# Fitting a nanobody to a bacterial RimI-like acetylase

How does a binder grip a surface where charged side chains lie beside nonpolar ones? Arginine and glutamate need polar partners, while leucine, proline and tyrosine reward close packing. Such a patch is the site here, on a bacterial ribosomal protein S18 acetylase RimI-like enzyme. All structures and binding effects below, however plausible, are computed rather than measured.

Target: MNIRLEPATESQLKTLMTWLPERRQCLQWGGPQFRYPFTEQTFFEDCRWRELPSHALVNAERELLGFGQYYGRLGRCHLGRLIVSPQHRGAGLGKALVTKLVQQGCSQLDARECSLFVLKDNTPAQKLYKKLGFQEAAYPEPHDWLAGCNYMIAPSENFIA

Starting nanobody: QVQLQESGGGLVQPGGSLRLSCAASGRTRGAFVDGWFRQAPGKGREFVASIYWYRGSTDYTDSVKGRFTISRDNAKNTMYLQMNNLKPEDTATYYCARGNVDPRPYFRESYLHWGQGTQVTVSS

Predicted structure:
Amino acid sequence: MNIRLEPATESQLKTLMTWLPERRQCLQWGGPQFRYPFTEQTFFEDCRWRELPSHALVNAERELLGFGQYYGRLGRCHLGRLIVSPQHRGAGLGKALVTKLVQQGCSQLDARECSLFVLKDNTPAQKLYKKLGFQEAAYPEPHDWLAGCNYMIAPSENFIA
Amino acid sequence: QVQLQESGGGLVQPGGSLRLSCAASGRTRGAFVDGWFRQAPGKGREFVASIYWYRGSTDYTDSVKGRFTISRDNAKNTMYLQMNNLKPEDTATYYCARGNVDPRPYFRESYLHWGQGTQVTVSS
């Protein structure tokens, strides 16, 4: 059971599209400016997968288990667009995805902290991130799209080896 | 520490072309975005163009679309700005910059390292 992170492929993004069958799920994953319903073209454009480091979590057979992005925000390695395969939920893949993205992203961005947004009512994700050492922090600029979210920060050293 | 050095500026007639270069030296991590900004006398630095290291995606300010092309040569650790069909309003000091990858490459706050600038003057 060798789980690894690799750069996402176009084929994997097409598989990812099937994980977002409803507007609510797409909005929660992609954010308020992500178009729904989407086409292949608008999905790739809105995902920004050619600009932002975009990675697939895969098993030894290269089955897609999860997806996520990292980029710079406020001097931190910010994680976004995190999702686990609906067919593999409950197998600890959320922890694996976040851990591997932070390890690679903090190294690539030379960042000592990582961050993310999480919906206030997403209780499973809130619990996972708190277990990983994320703590709620103030976001310096208010936005309407943040009203339902917590901004959370963790030190990168929580994810070292 | 990354150090950036611009070259290729000069005086050119309207409708002419120039190619700016930005050579980077020093060591960086691999996830960055490069950009060009310009500053006319009495104005702030304005975004011109950017290129992402990750997959080479580019952005341009509207006034240069179709006339300017940003590119890079990874082997030389150098990026370029090809400026065609130059206009008097393109006259400015041009700065190259490098920052960590960021979804908002048109904000100067996304960039950590800056060159010292090269003058471009478009005059008849």

Numbering is sequential along each chain, not an antibody scheme. Each mutant changes one binder residue of the running best and is compared with it.

## CDR2 and the target's charged stretch

Will R55→W let the binder engage the target more strongly?

Prediction: No, less strongly. The binder's R55, in CDR2, lies against the target's W49 and R50 and hydrogen-bonds to the backbone of A8. The mutant has no reliable pose, so we can only infer that a rigid ring substitutes poorly for a flexible chain.

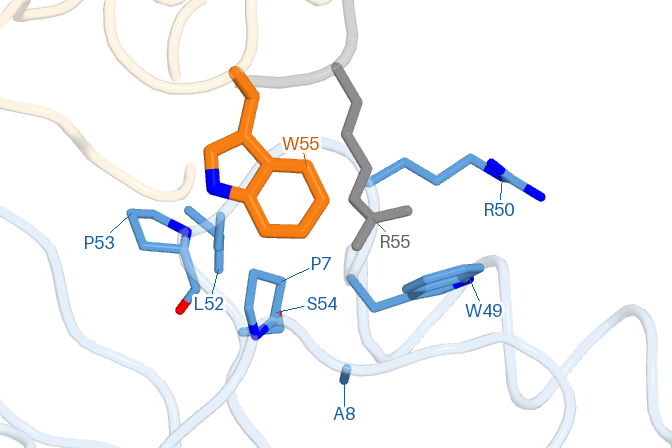
R55→W near the target's A8, W49 and R50, with the old side chain gray, the new one orange and target residues blue. Here and below, any dashes link polar atoms that lie close in one sampled model; the text counts only contacts that most of the models share.

Will the target be bound less tightly after Y52→K?

Prediction: Yes, less tightly. The binder's Y52, also in CDR2, hydrogen-bonds to the target's R48 and rests on E51. Lysine yields no dependable pose; plausibly it cannot mimic the tyrosine and brings unwelcome positive charge toward R48.

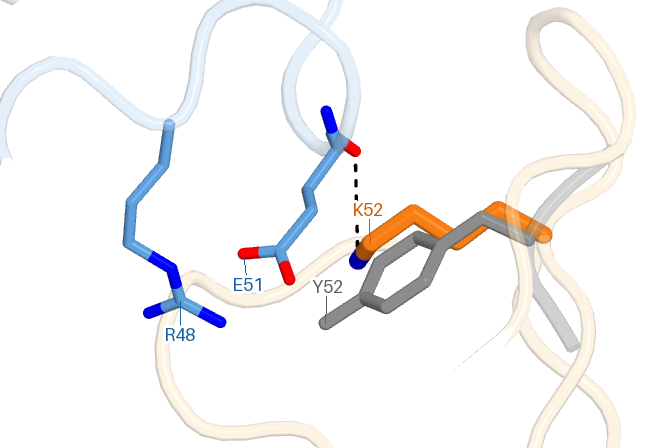
Y52→K beside the target's R48 and E51.

Does R55→I make this a better binder?

Prediction: No, a worse one. Again the placement is uncertain. Short, branched isoleucine may be unable to stretch along the target's W49 and R50 as arginine does.

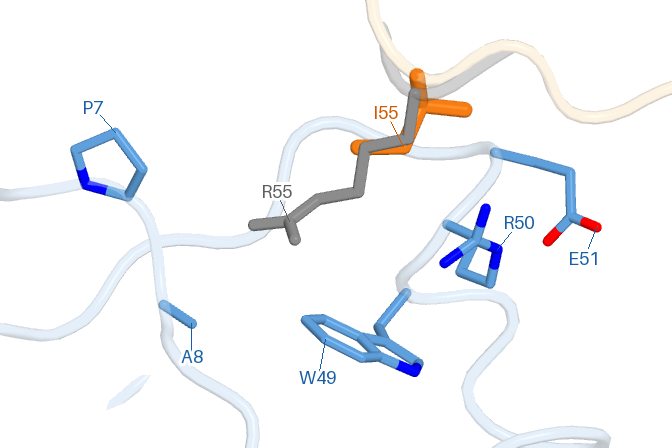
R55→I, laid onto the earlier design's pose, near the target's A8, W49 and R50.

## CDR1 and the neighboring CDR2

Does A31→V do anything to binding?

Prediction: Yes, it strengthens it greatly. In CDR1, alanine touches only the target's Q108. Valine keeps that contact, reaches P53 and gains a backbone-to-backbone hydrogen bond with Q108. Its two extra methyl groups probably fill spare room. This mutant becomes the running best.

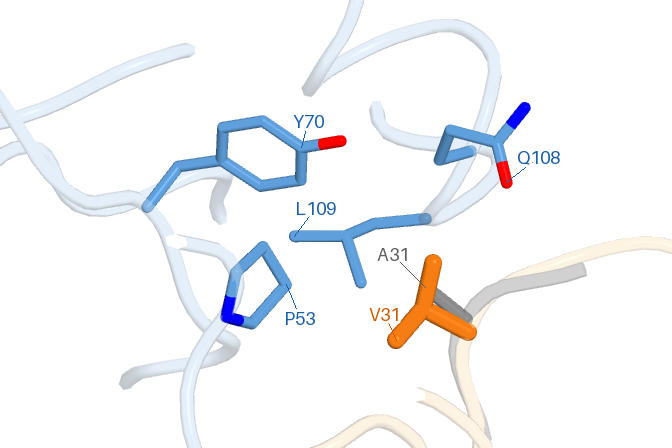
A31→V among the target's P53, Y70, Q108 and L109.

Does the nanobody bind better with R55→G?

Prediction: No, far worse. Glycine has no side chain to lay against the target's W49 and R50, and it may loosen the loop. No convincing pose emerges to test either explanation.

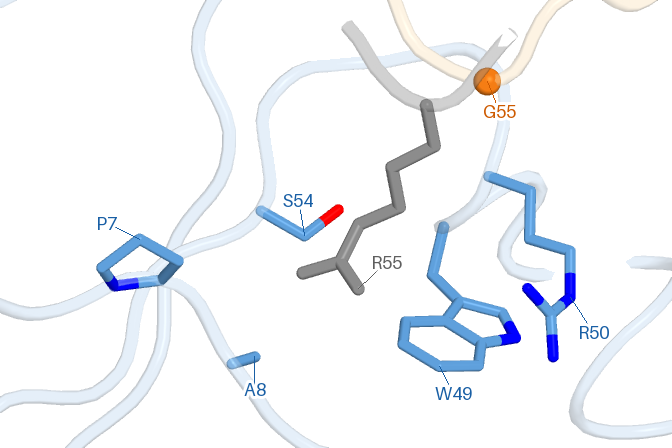
R55→G near the target's A8, W49 and R50.

Will Y52→V give a stronger hold on the target?

Prediction: No, a weaker one. Valine loses the hydrogen bond to the target's R48 and only grazes E51. The binder's S57 also lets go of E51, and its R55 sits close to the like charge of the target's R50. Tyrosine seems to organize its neighbors too.

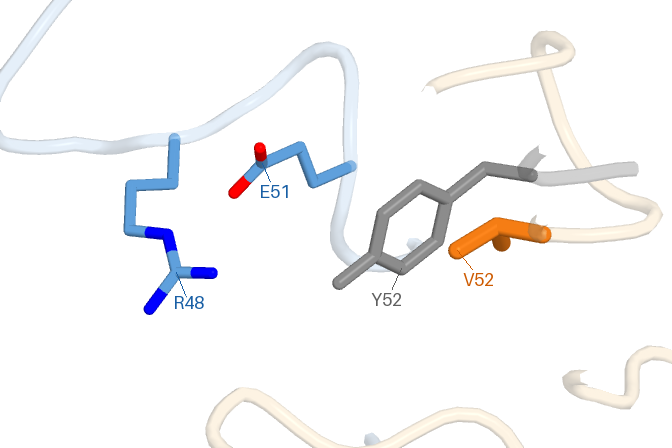
Y52→V beside the target's R48 and E51.

## CDR3 and CDR2 around the target's R48 and E51

Will binding be less tight after P103→Y?

Prediction: No, much tighter. Proline in CDR3 packs against the target's L52 and Y71 and makes a backbone hydrogen bond to R48, whereas tyrosine merely brushes R48. Local contacts therefore do not explain the gain. Removing proline's constraint may let the binder settle differently: its V31 trades the target's Q108 for Y70, while its G30 takes up backbone hydrogen bonding to Q108. The running best now carries A31→V/P103→Y.

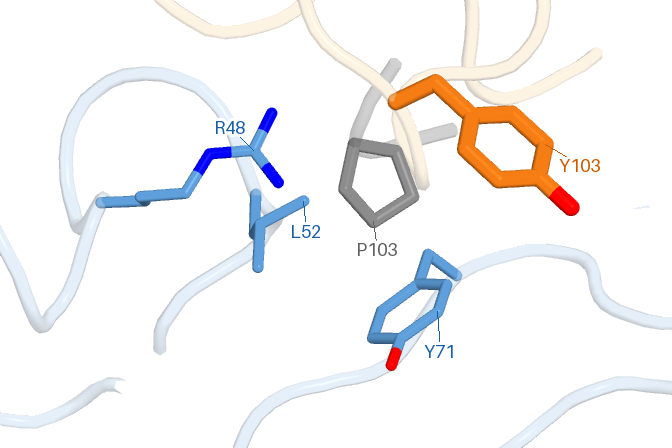
P103→Y near the target's R48, L52 and Y71.

Does Y52→F improve the binder?

Prediction: No, it makes it far worse. Phenylalanine still rests on the target's E51 but lacks the hydroxyl that bonds to R48, and the binder's S57 loses E51 as well. Since only the hydroxyl is removed, the ring alone appears insufficient.

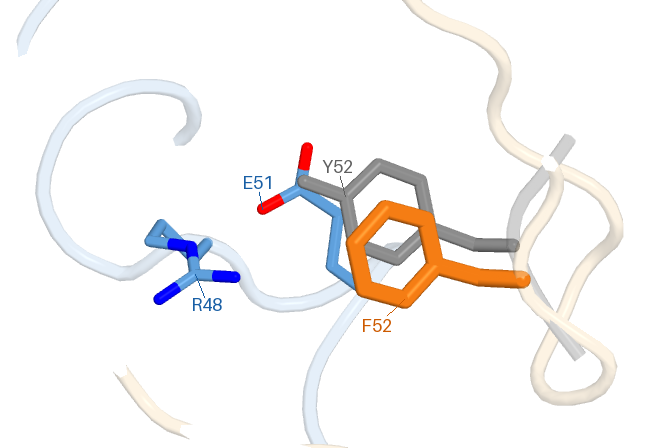
Y52→F beside the target's R48 and E51.

Does S57→A affect binding at all?

Prediction: Not really, it is neutral. This CDR2 serine touches and hydrogen-bonds to the target's E51. Alanine leans on R50 instead, while the binder's R104 forms a salt bridge with E51, perhaps compensating. The running best keeps serine.

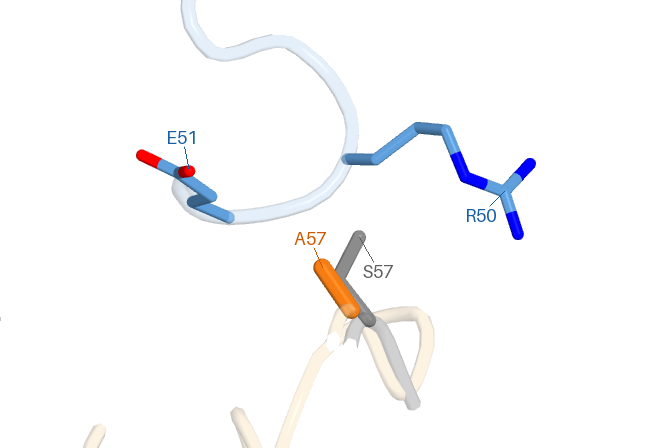
S57→A beside the target's R50 and E51.

Does binding go up with V101→T?

Prediction: No, it falls sharply. This CDR3 valine packs against the target's L52 and Y71, its backbone bonded to R48. Threonine instead touches P53 and pairs backbones with G72, and the binder's G30 loses its bonds to the target's Q108. The two side chains have similar shapes, so the likely problem is a hydroxyl in a nonpolar spot.

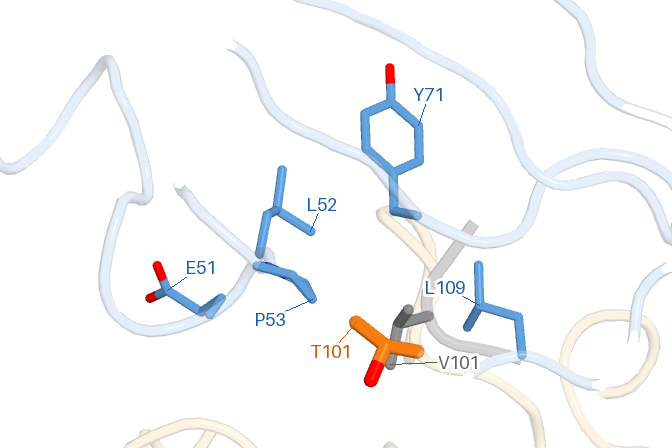
V101→T, with the old binder laid onto the new pose, near the target's L52, P53 and Y71.

Will Y103→R let the binder engage more strongly?

Prediction: No, about as strongly. Tyrosine only skims the target's R48, and arginine skims R48 and E141. That such different residues tie supports the idea that losing proline was what mattered. Tyrosine stays.

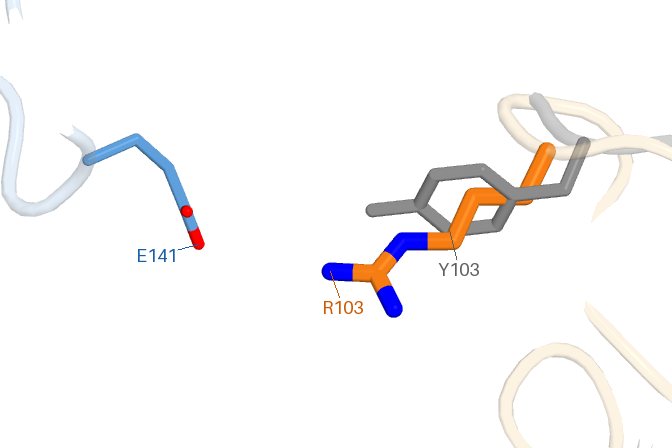
Y103→R near the target's E141.

With Y103 now in the binder, will Y52→V leave the target less tightly bound?

Prediction: Yes, much less tightly. Valine again misses the target's R48 and hardly reaches E51. CDR1 also shifts, losing the salt bridge from its R27 to the target's D110 and the bonds from its G30 to Q108. Bonds regained by the binder's V31 and N100 apparently cannot compensate.

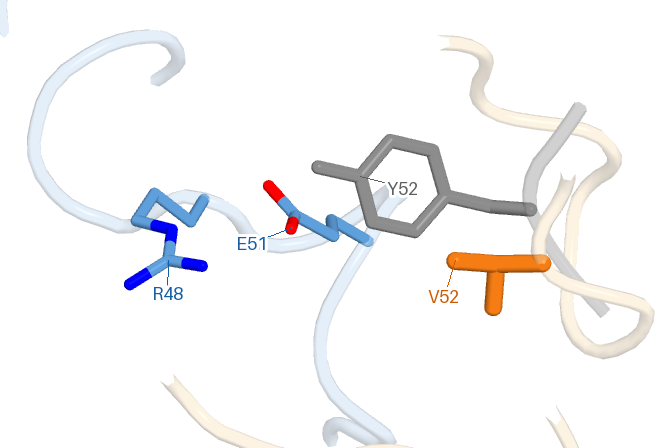
Y52→V in the Y103 binder, beside the target's R48 and E51.

## Around the target's P53 and the adjoining helices

Does V31→F make a better binder?

Prediction: No, a far worse one. Valine now nestles among the target's P53, Y70, Y71 and L109. Phenylalanine keeps P53 and Y70 but exchanges the other two for Q108, which the binder's G30 and W53 both lose. The space seems to suit something larger than alanine but smaller than an aromatic ring.

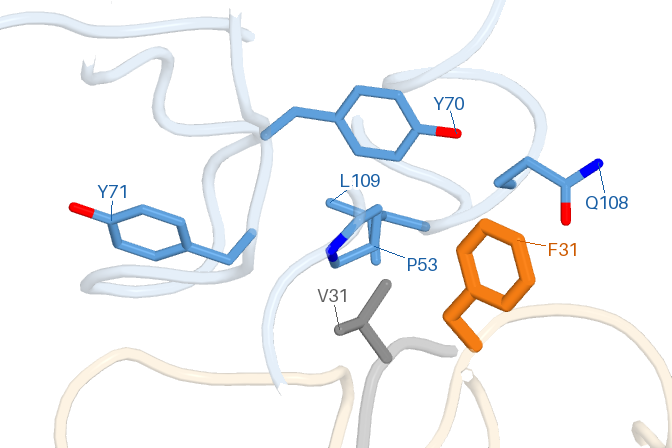
V31→F among the target's P53, Y70, Y71, Q108 and L109.

Does W53→Q change binding?

Prediction: Yes, it weakens it greatly. This CDR2 tryptophan lies against the target's Q108, whereas glutamine finds no lasting contact. The binder's V31 also loses the target's Y70 and Y71, and its G30 loses a bond to Q108, suggesting that the large ring braces CDR1.

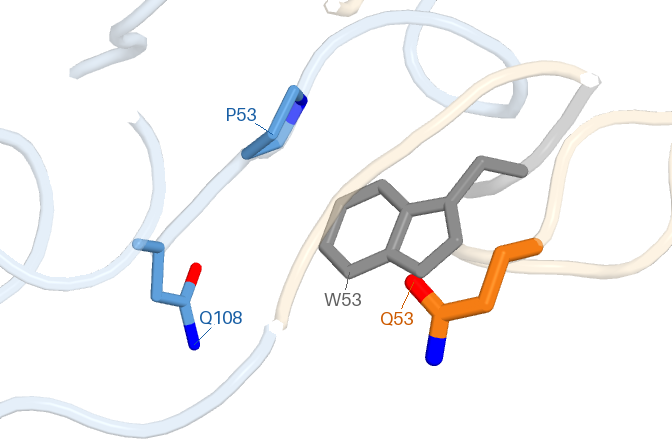
W53→Q near the target's P53 and Q108.

Does the nanobody bind better with Y54→W?

Prediction: Yes, binding goes up. The CDR2 tyrosine covers the target's R50 through P53 and hydrogen-bonds to the backbone of S54. Tryptophan keeps that packing, extends it to P7, S54 and H55, and bonds instead to the backbones of W49 and L52. Its broader ring and NH donor probably suit this surface. The substitution joins the running best.

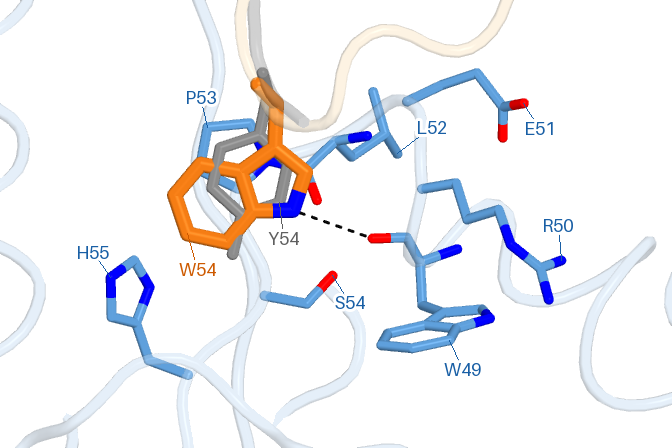
Y54→W against the target's W49 through H55.

Will R55→M strengthen the binder's hold?

Prediction: No, it stays about the same. Methionine preserves packing against the target's W49 and R50, though the hydrogen bonds to the A8 and R50 backbones disappear and the binder's S57 releases E51. Given the tryptophan, isoleucine and glycine mutants, a long, flexible chain seems more important than charge, although those were made in earlier backgrounds. Arginine stays.

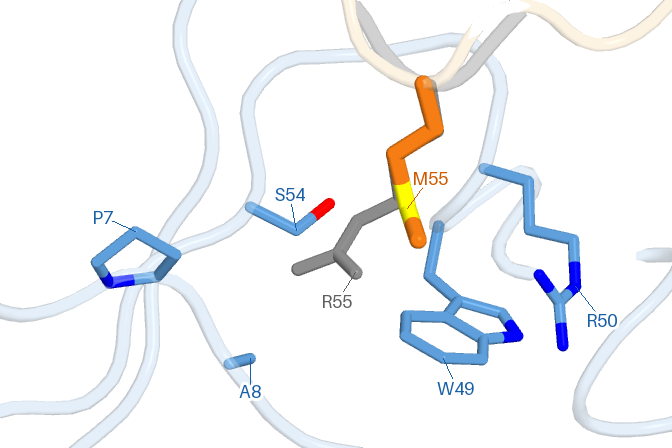
R55→M near the target's A8, W49 and R50.

## The whole interface

The best design carries A31→V/Y54→W/P103→Y. It is predicted to bind far better than the start, with a confidently modelled interface.

Final nanobody: QVQLQESGGGLVQPGGSLRLSCAASGRTRGVFVDGWFRQAPGKGREFVASIYWWRGSTDYTDSVKGRFTISRDNAKNTMYLQMNNLKPEDTATYYCARGNVDYRPYFRESYLHWGQGTQVTVSS

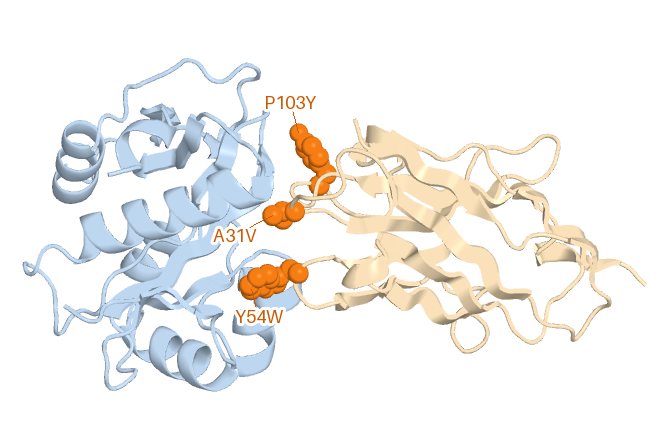
The final complex, with the target pale blue, the binder pale orange and the side chains that differ from the start as orange spheres.

What does this target want? The predictions favor compact nonpolar side chains at binder positions 31 and 101, with valines covering the target's L52, P53, Y70, Y71 and L109. In CDR2 they favor tyrosine at 52 for its hydrogen bond to the target's R48, tryptophan at 53 against Q108, tryptophan at 54 across R50 through H55, and a long, flexible residue at 55 along W49 and R50. Salt bridges from the binder's R27 and D102 to the target's D110 and R73 also appear in the model, though neither position is varied.

Binder position 57 tolerates serine or alanine, and 103 tyrosine or arginine. The predictions disfavor proline at 103, phenylalanine at 31, threonine at 101, glutamine at 53, short or bulky rigid residues at 55, and every tested replacement for the tyrosine at 52.